Mutating a nanobody against a nitroreductase domain-containing protein

The nanobody covers a surface of this nitroreductase domain-containing protein where helices, a loop and a short stretch of strand lie together, presenting a mix of hydrophobic, polar and charged side chains. Structures and outcomes here are all computed, and none comes from experimental measurement.

Target sequence: MSADSFLQAVRERRSIYAIGGESPVSDDRIVEIVKEAVKHTPSAFNSQSARVLVLLGEQHHKLWDIAKEILRAIVKEDRFAATEQKLDSFRSGHGSVVFFEDLSVIEGLQAQFPSYQDHFPNWSQQSNGMLQYVIWTALESEGLGASLQHYNPLIDEKVKSTWNLPESWKLIAQMPFGKPTAPAGDKEFKPVDERVKVAK

Starting nanobody: QVQLQESGGGLVQPGGSLRLSCAASGDIRLAYEMGWYRQSPGKQRELVATINHLGIKSHVYSVKGRFTISRENAKNAWYLQMNSLKPEDTGVYYCHALYVPDLESWGQGTQVTVSS

Backbone model:
Amino acid sequence: MSADSFLQAVRERRSIYAIGGESPVSDDRIVEIVKEAVKHTPSAFNSQSARVLVLLGEQHHKLWDIAKEILRAIVKEDRFAATEQKLDSFRSGHGSVVFFEDLSVIEGLQAQFPSYQDHFPNWSQQSNGMLQYVIWTALESEGLGASLQHYNPLIDEKVKSTWNLPESWKLIAQMPFGKPTAPAGDKEFKPVDERVKVAK
Amino acid sequence: QVQLQESGGGLVQPGGSLRLSCAASGDIRLAYEMGWYRQSPGKQRELVATINHLGIKSHVYSVKGRFTISRENAKNAWYLQMNSLKPEDTGVYYCHALYVPDLESWGQGTQVTVSS
Repeated sequence: MSADSFLQAVRERRSIYAIGGESPVSDDRIVEIVKEAVKHTPSAFNSQSARVLVLLGEQHHKLWDIAKEILRAIVKEDRFAATEQKLDSFRSGHGSVVFFEDLSVIEGLQAQFPSYQDHFPNWSQQSNGMLQYVIWTALESEGLGASLQHYNPLIDEKVKSTWNLPESWKLIAQMPFGKPTAPAGDKEFKPVDERVKVAK
Repeated sequence: QVQLQESGGGLVQPGGSLRLSCAASGDIRLAYEMGWYRQSPGKQRELVATINHLGIKSHVYSVKGRFTISRENAKNAWYLQMNSLKPEDTGVYYCHALYVPDLESWGQGTQVTVSS
């Protein structure tokens, strides 16, 4: 088996902000992809500290309505229209994947391995980033478009109360997804040979 | 609207230390990122250091190892410890809080002067 098919998916994954409510795959397939990614994405000390909430249909709309309501109360009136347009564009998608780290797991490792205690938060973020990338790439390989958003920590309390999530879950990112309605823009690459060095 | 107020600036000799404080009127736990910027005479305002809501710190290269950002949620404040100060560190230092791209706050600035 060659890495070429995986690398094709890597090349093709882009930040896709223009998304619609249609989906080329079933909700069951989306959930299957997310579960597979959660199961197999590695983590430092095999902590398996990532937590994921998949929001579909009206629950997806509710997430972005939460963000809109919170921001309406605190963004200046003359600037809110741009914020509202952006949030409405995410709301128009098919669903959202919401990413967390379970701090109780991280705190447990810090207690068990005190000489590494300052490292576990960073390693937790690294493993969550790997999970985000796997899910992003897999969803786009199925014909969805997705982007990463960071309305945390502003929305954290309302998100956790709305879906009855444990207090130990720390919100990391939100990934709205849906059928692409416009392609990603052009991308420029810095010289790769300056970023990769080979020693023999 | 969150109000930010810097304190702790002043005149110090090269090699000396200062500790800047930023007090916020609102809950800093809701901010995505807090930071310090500075503006030297005749130059644009530039980033010095940040700390985000996950506690991850970042310092620009020119201050790494000399300056340390920290925060204290209970006091709604964050700090910049400046050690081994150099004349090129002279400028007005501003604290900054980012909530979302459309919502950020700036302090009024505090003067730091490093001269012999």

Residues are numbered sequentially along each chain, without an antibody numbering scheme. Every mutated residue belongs to the binder, and the residues it touches belong to the target. Each candidate is made from, and compared with, the best design so far, initially the starting nanobody.

Q: Asp102 in CDR3 hydrogen-bonds to Thr83. With tryptophan in place of Asp102, is predicted binding at least as good as at the start?

A: No, it falls short. Tryptophan lies against Arg79 and Tyr151 and makes a backbone hydrogen bond to Arg79, but the Thr83 bond disappears and the binder's Tyr32 loses touch with His150. The bulky ring may shift the fit.

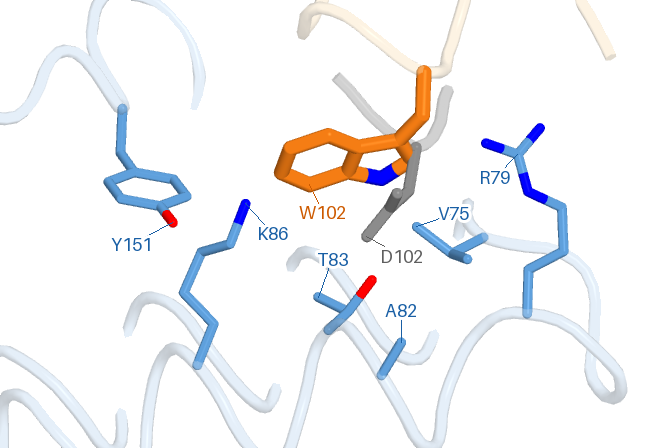
Tryptophan in place of Asp102 near Arg79, Thr83 and Tyr151, with the old side chain gray, the new one orange and target residues blue. Dashes in these pictures mark polar contacts in a single prediction; a bond that most other predictions lack is treated as absent in the text.

Q: Tyr32 in CDR1 rests on His150 and Pro153, and Val100 in CDR3 on Leu71 and Tyr151. Is threonine in place of Tyr32, with tryptophan in place of Val100, predicted to be better, worse or a tie?

A: Much worse. The candidate has no reliable modelled pose. Removing one ring could leave a gap and adding another could cause crowding, but the effects cannot be separated.

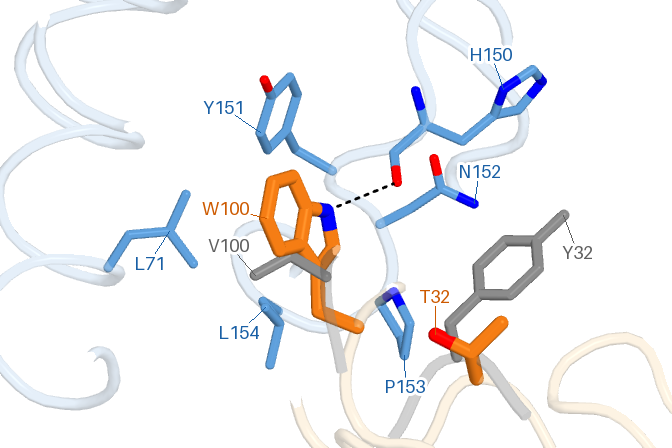
Threonine in place of Tyr32 and tryptophan in place of Val100, with Leu71, His150, Tyr151 and Pro153.

Q: Tyr32 sits on His150 and Pro153, while Leu103 in CDR3 touches Ile74. Does phenylalanine in place of both weaken predicted binding?

A: No, it is about equivalent, and the starting design stays. Both rings keep the old partners, suggesting that the tyrosine hydroxyl is dispensable and that position 103 has room for a larger hydrophobic group.

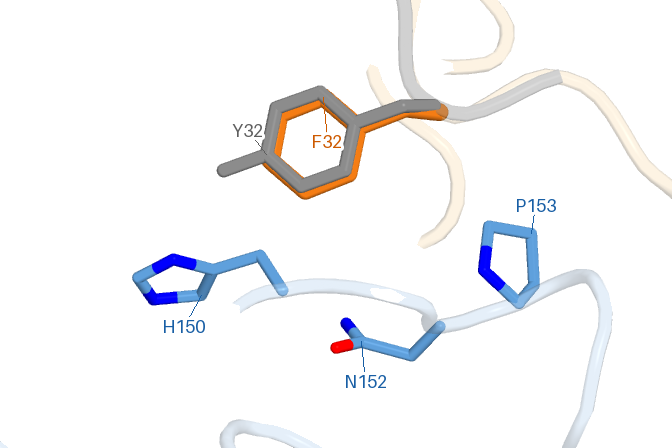
Phenylalanine in place of Tyr32, beside His150, Asn152 and Pro153.

Q: Ala31 in CDR1 only grazes Pro153. What should we expect from leucine in place of Ala31?

A: A predicted improvement, making this the best design so far. Leucine also just grazes Pro153, and the binder's Asp102 loses its hydrogen bond to Thr83, so the contacts do not explain the gain.

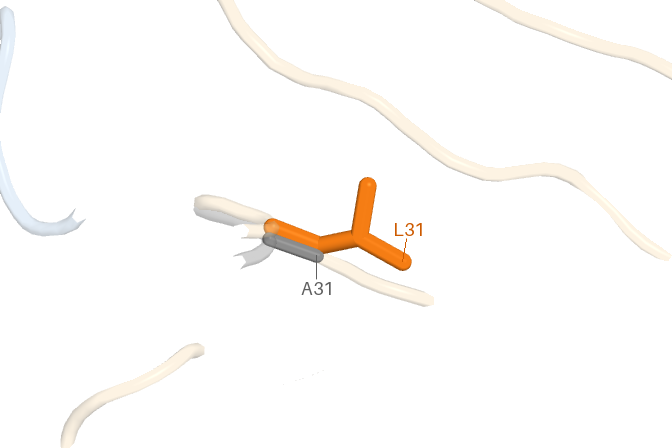
Leucine in place of Ala31, with no target residue close enough to be drawn.

Q: Leu54 in CDR2 nestles against Gln125, Lys170 and Ile172. Does glutamine in place of Leu54 at least match the best design so far?

A: No, predicted binding is weaker. Glutamine hydrogen-bonds to Gln125 and still touches Lys170, but leaves Ile172. This patch, which includes the hydrocarbon stem of the lysine, probably suits a nonpolar partner better than an amide.

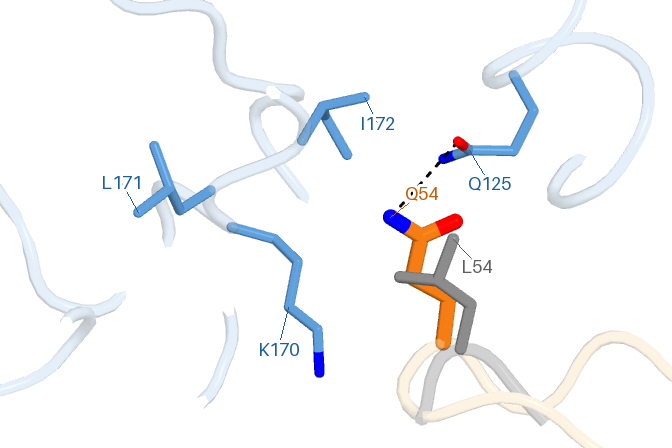
Glutamine in place of Leu54, among Gln125, Lys170 and Ile172.

Q: How does the prediction rate isoleucine in place of Leu54, on the same patch of Gln125, Lys170 and Ile172: better, worse or tied?

A: Tied, so leucine stays. Isoleucine keeps only the Gln125 contact. Since it too leaves Ile172, glutamine's penalty more likely reflects polarity than that lost contact.

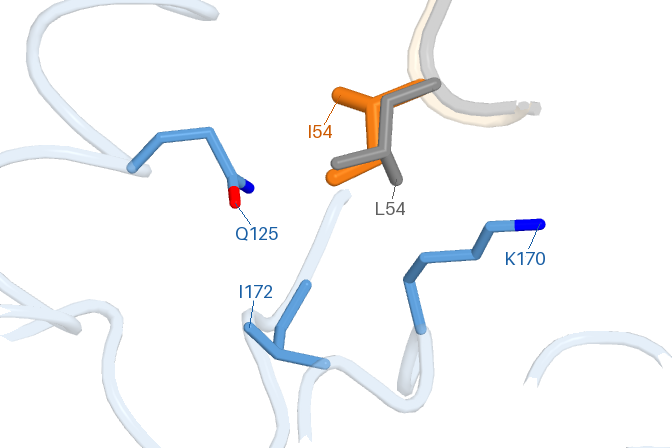
Isoleucine in place of Leu54, with Gln125, Lys170 and Ile172.

Q: Leu30 in CDR1 leans on Leu154. Is the nanobody expected to bind more weakly with methionine in place of Leu30?

A: No, about equally, and the mutation is not kept. Methionine also leans on Leu154, which apparently accepts either hydrophobic chain.

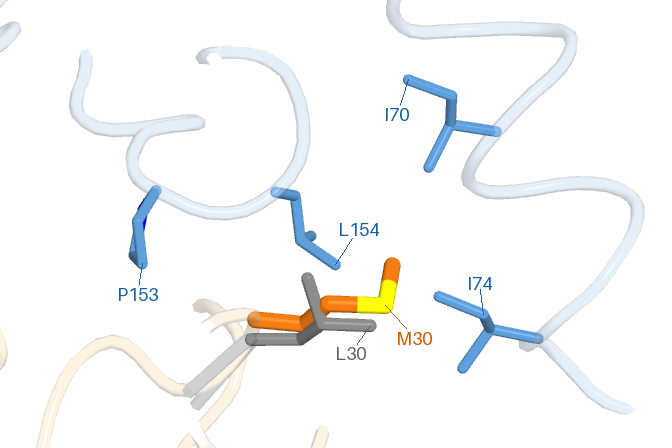
Methionine in place of Leu30, near Ile74, Pro153 and Leu154.

Q: Leu31 brushes Pro153, Tyr99 in CDR3 spans Ile74 and Leu154, and Leu103 meets Ile74 and Val75. What would you anticipate from aspartate in place of Leu31, lysine in place of Tyr99 and valine in place of Leu103?

A: A steep predicted decline, with no dependable pose. Two charges arrive beside hydrophobic surface, where shedding water is costly, and valine shortens a nonpolar side chain. Any of the three could contribute.

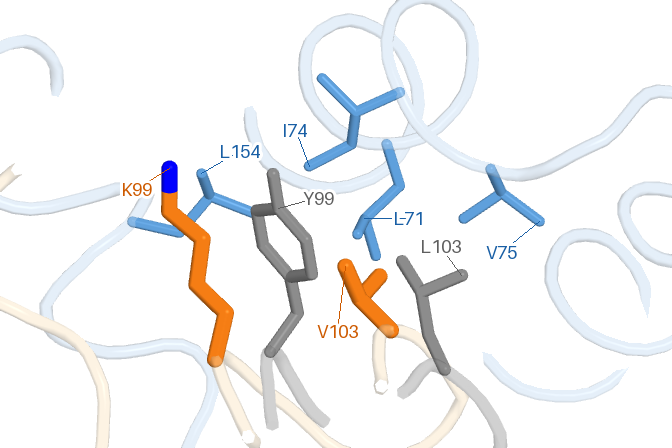
Lysine in place of Tyr99 and valine in place of Leu103, with Ile74, Val75 and Leu154.

Q: Asp102 now makes only glancing contact with Thr83. Does alanine in place of Asp102 hold predicted binding at its present level or above?

A: No, it falls far short. Alanine has no lasting target contact, but losing so light a touch hardly explains the drop. The acid may complement nearby positive charge on the target or help shape CDR3.

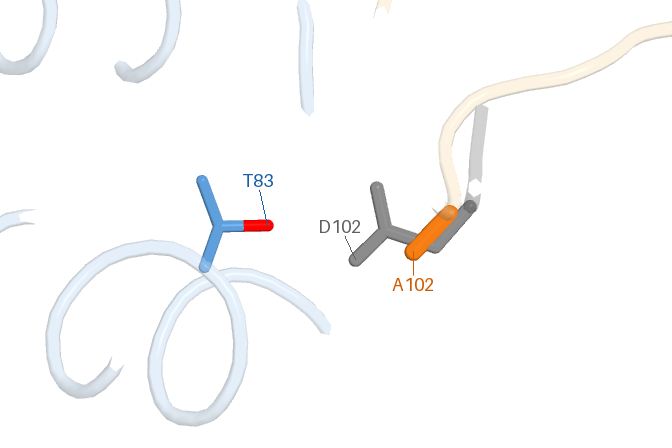
Alanine in place of Asp102, near Thr83.

Q: Leu54 contacts Gln125, Lys170 and Ile172, and Tyr99 contacts Ile74 and Leu154. Better, worse or a tie: what is computed for arginine in place of Leu54 with serine in place of Tyr99?

A: Far worse, and no trustworthy pose emerges. Arginine would bring positive charge near Lys170, while serine would uncover hydrophobic surface. Either or both may be responsible.

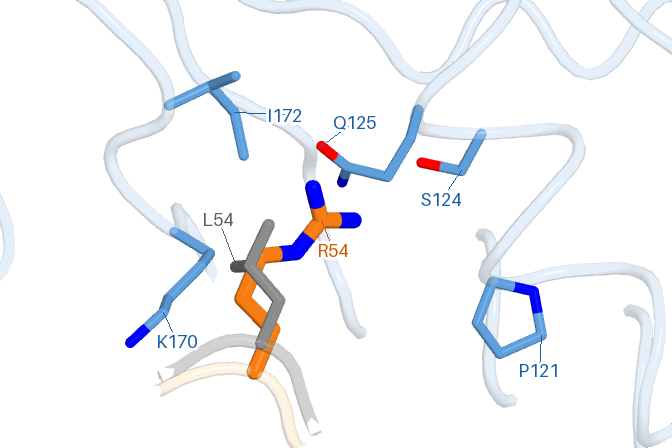
Arginine in place of Leu54, laid onto the earlier design's pose near Gln125, Lys170 and Ile172.

Q: Leu54 lies on Gln125, Lys170 and Ile172, and Val100 on Tyr151. Would phenylalanine in place of Leu54, with threonine in place of Val100, give a weaker predicted binder?

A: A stronger one, in fact, and it becomes the best design so far. Both positions keep their partners, and the binder's Tyr32 gains contact with Asn152. A flat ring may cover the nonpolar patch more fully, while threonine preserves valine's branched shape, but neither mutation is tested alone.

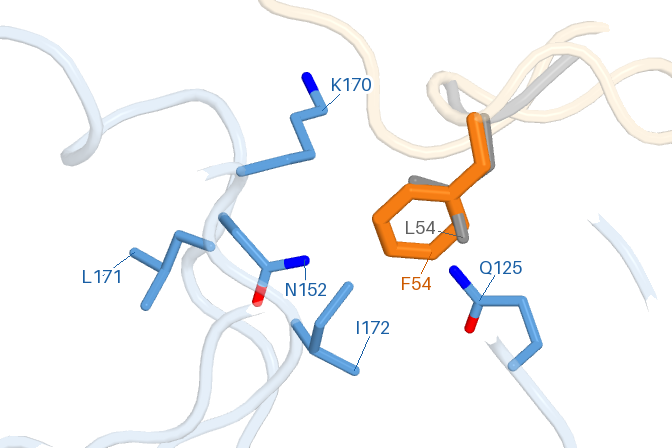
Phenylalanine in place of Leu54, with Gln125, Lys170 and Ile172.

Q: Glu33 in CDR1, Ser58 in CDR2 and Pro101 in CDR3 have no persistent target contacts. What is expected from threonine in place of Glu33, asparagine in place of Ser58 and arginine in place of Pro101?

A: Essentially no change in predicted binding, and none is kept. Arginine just reaches Tyr17 and the other two stay clear of the target, which fits a marginal role.

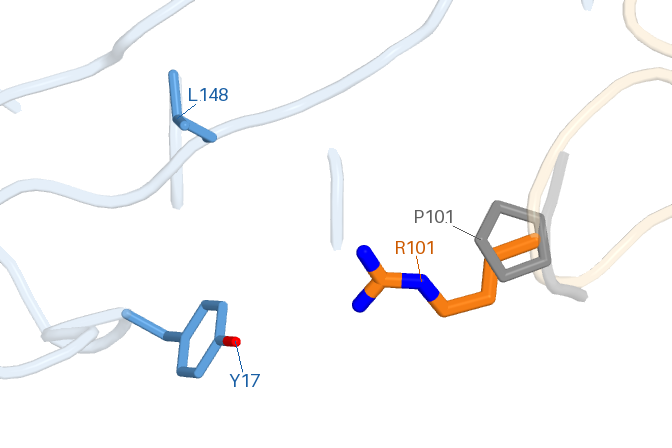
Arginine in place of Pro101, near Tyr17 and Leu148.

Q: Leu30 rests on Leu154, and Tyr32 on His150, Asn152 and Pro153. Can glutamate in place of Leu30, with arginine in place of Tyr32, equal the best design so far?

A: No, it is predicted to be much worse. Glutamate merely skims Pro153 and Leu154, and arginine retains only His150. Flexible, charged chains seem poor substitutes for this snug packing, though their shares of the loss are unknown.

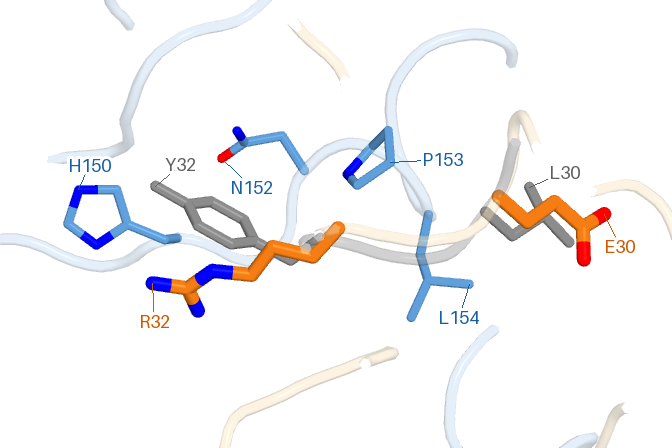
Glutamate in place of Leu30 and arginine in place of Tyr32, with His150, Asn152, Pro153 and Leu154.

Q: Tyr32 covers His150, Asn152 and Pro153, and Asp102 now forms a salt bridge with Lys86. Is the prediction for alanine in place of Tyr32, with serine in place of Asp102, better, worse or level?

A: Worse by a wide margin. Alanine scarcely reaches Asn152 and Pro153, and serine makes no stable contact. Ring packing and the charge pair vanish together, and both probably matter.

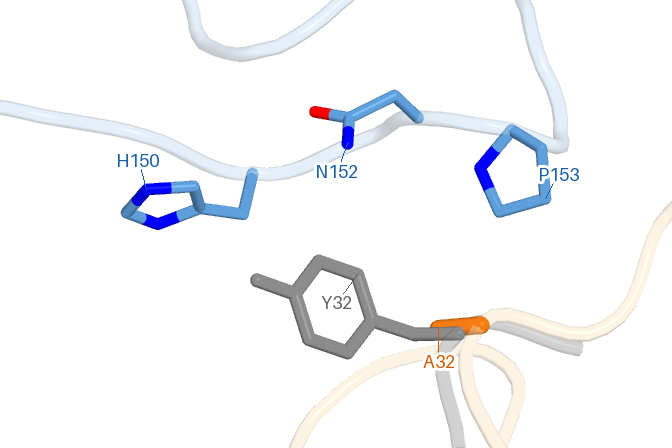
Alanine in place of Tyr32, beside His150, Asn152 and Pro153.

Q: Ile56 in CDR2 presses on Gln125, and Thr100 on Tyr151. Might asparagine in place of Ile56, with serine in place of Thr100, weaken predicted binding?

A: Yes, it does. Asparagine hardly touches Gln125, while serine still meets Tyr151. Thinner packing at 56 is the visible change, although threonine's missing methyl could also count.

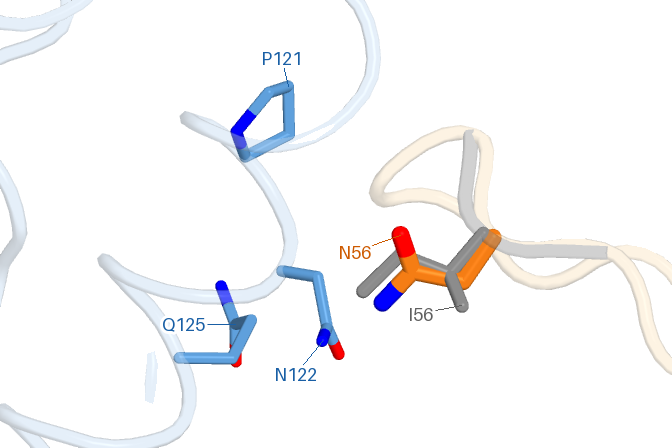
Asparagine in place of Ile56, near Pro121, Asn122 and Gln125.

Q: Met34 in CDR1 and Pro101 and Glu104 in CDR3 make no sustained target contact. What would you expect of leucine in place of Met34, arginine in place of Pro101 and aspartate in place of Glu104?

A: Improved predicted binding, and all three carry forward. Arginine brushes Tyr17, the others stay off the target, and the binder's Tyr99 loses Leu154. These contacts do not account for the gain. Arg101 also appeared in a tied candidate, so it cannot simply be given the credit.

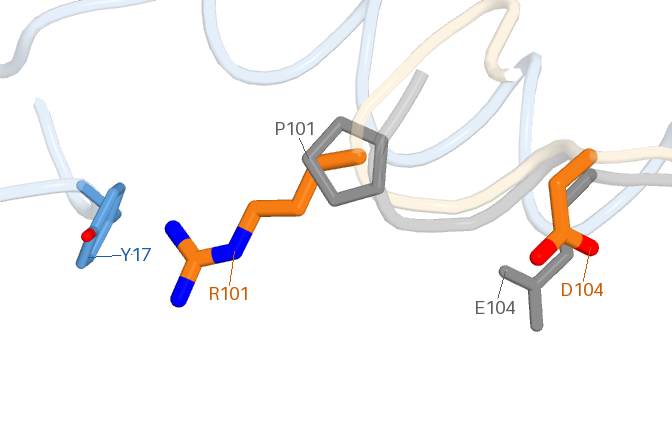
Arginine in place of Pro101 and aspartate in place of Glu104, with Tyr17.

Q: Leu31 grazes Pro153, and Ile56 sits against Gln125. Does alanine in place of Leu31, with arginine in place of Ile56, keep up with the best design so far?

A: No, predicted binding drops. Alanine still grazes Pro153, arginine trades Gln125 for a hydrogen bond to Asn122, and the binder's Tyr99 loses Ile74. Undoing the earlier gain at 31 may explain part of this, so arginine's effect is uncertain.

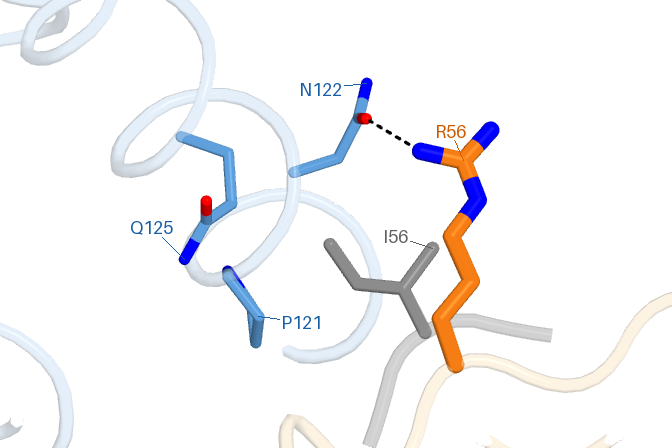
Arginine in place of Ile56, with Pro121, Asn122 and Gln125.

Q: Tyr32 lies over His150, Asn152 and Pro153, and Leu103 touches Val75. Is asparagine in place of Tyr32, with phenylalanine in place of Leu103, computed as better, worse or tied?

A: Worse. Asparagine gives up the ring's packing for a hydrogen bond to the Asn152 backbone, while phenylalanine touches Ile74 and Val75. Phe103 was tolerated in an earlier pair, making the lost ring at 32 the likelier cause.

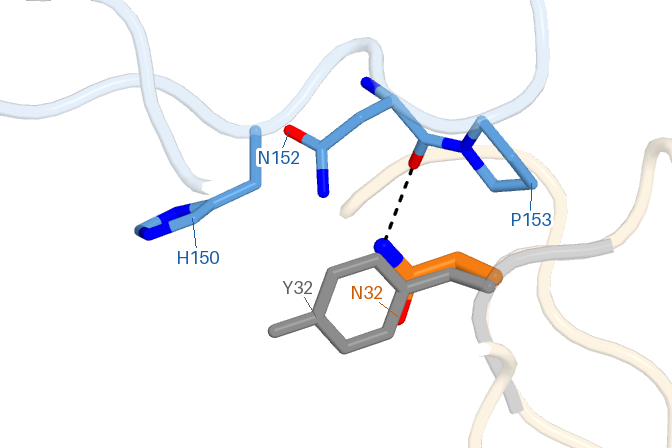
Asparagine in place of Tyr32, beside His150, Asn152 and Pro153.

The best design overall carries Leu31, Leu34, Phe54, Thr100, Arg101 and Asp104. It has a confidently modelled interface and is predicted to bind far better than the start.

Final sequence: QVQLQESGGGLVQPGGSLRLSCAASGDIRLLYELGWYRQSPGKQRELVATINHFGIKSHVYSVKGRFTISRENAKNAWYLQMNSLKPEDTGVYYCHALYTRDLDSWGQGTQVTVSS

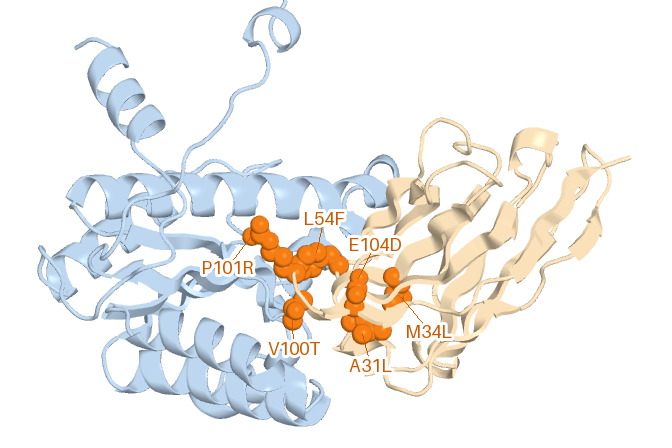
The final complex, with the target pale blue, the binder pale orange and side chains that differ from the start as orange spheres.

For this target, the predictions favor an aromatic ring at binder position 32, over His150, Asn152 and Pro153, and a sizeable nonpolar residue at 54, against Gln125, Lys170 and Ile172. They favor aspartate at 102, which pairs with Lys86 in the final model. The binder's His53, never mutated, hydrogen-bonds to Asn152 and Lys170.

Around these, the preferred binder packs Ile56 on Gln125, Tyr99 on Ile74, a small branched residue at 100 on Tyr151 and a hydrophobic one at 103 on Val75. It also has a nonpolar chain at 30, leucine at 31 and the trio of Leu34, Arg101 and Asp104, the last four for reasons the contacts leave open.

The predictions disfavor removing the acid at 102, losing the rings at 32 or 99, and putting charged or strongly polar groups on the nonpolar patches, though much of that evidence comes from combined mutations. No candidate that trades packing for a new hydrogen bond improves predicted binding.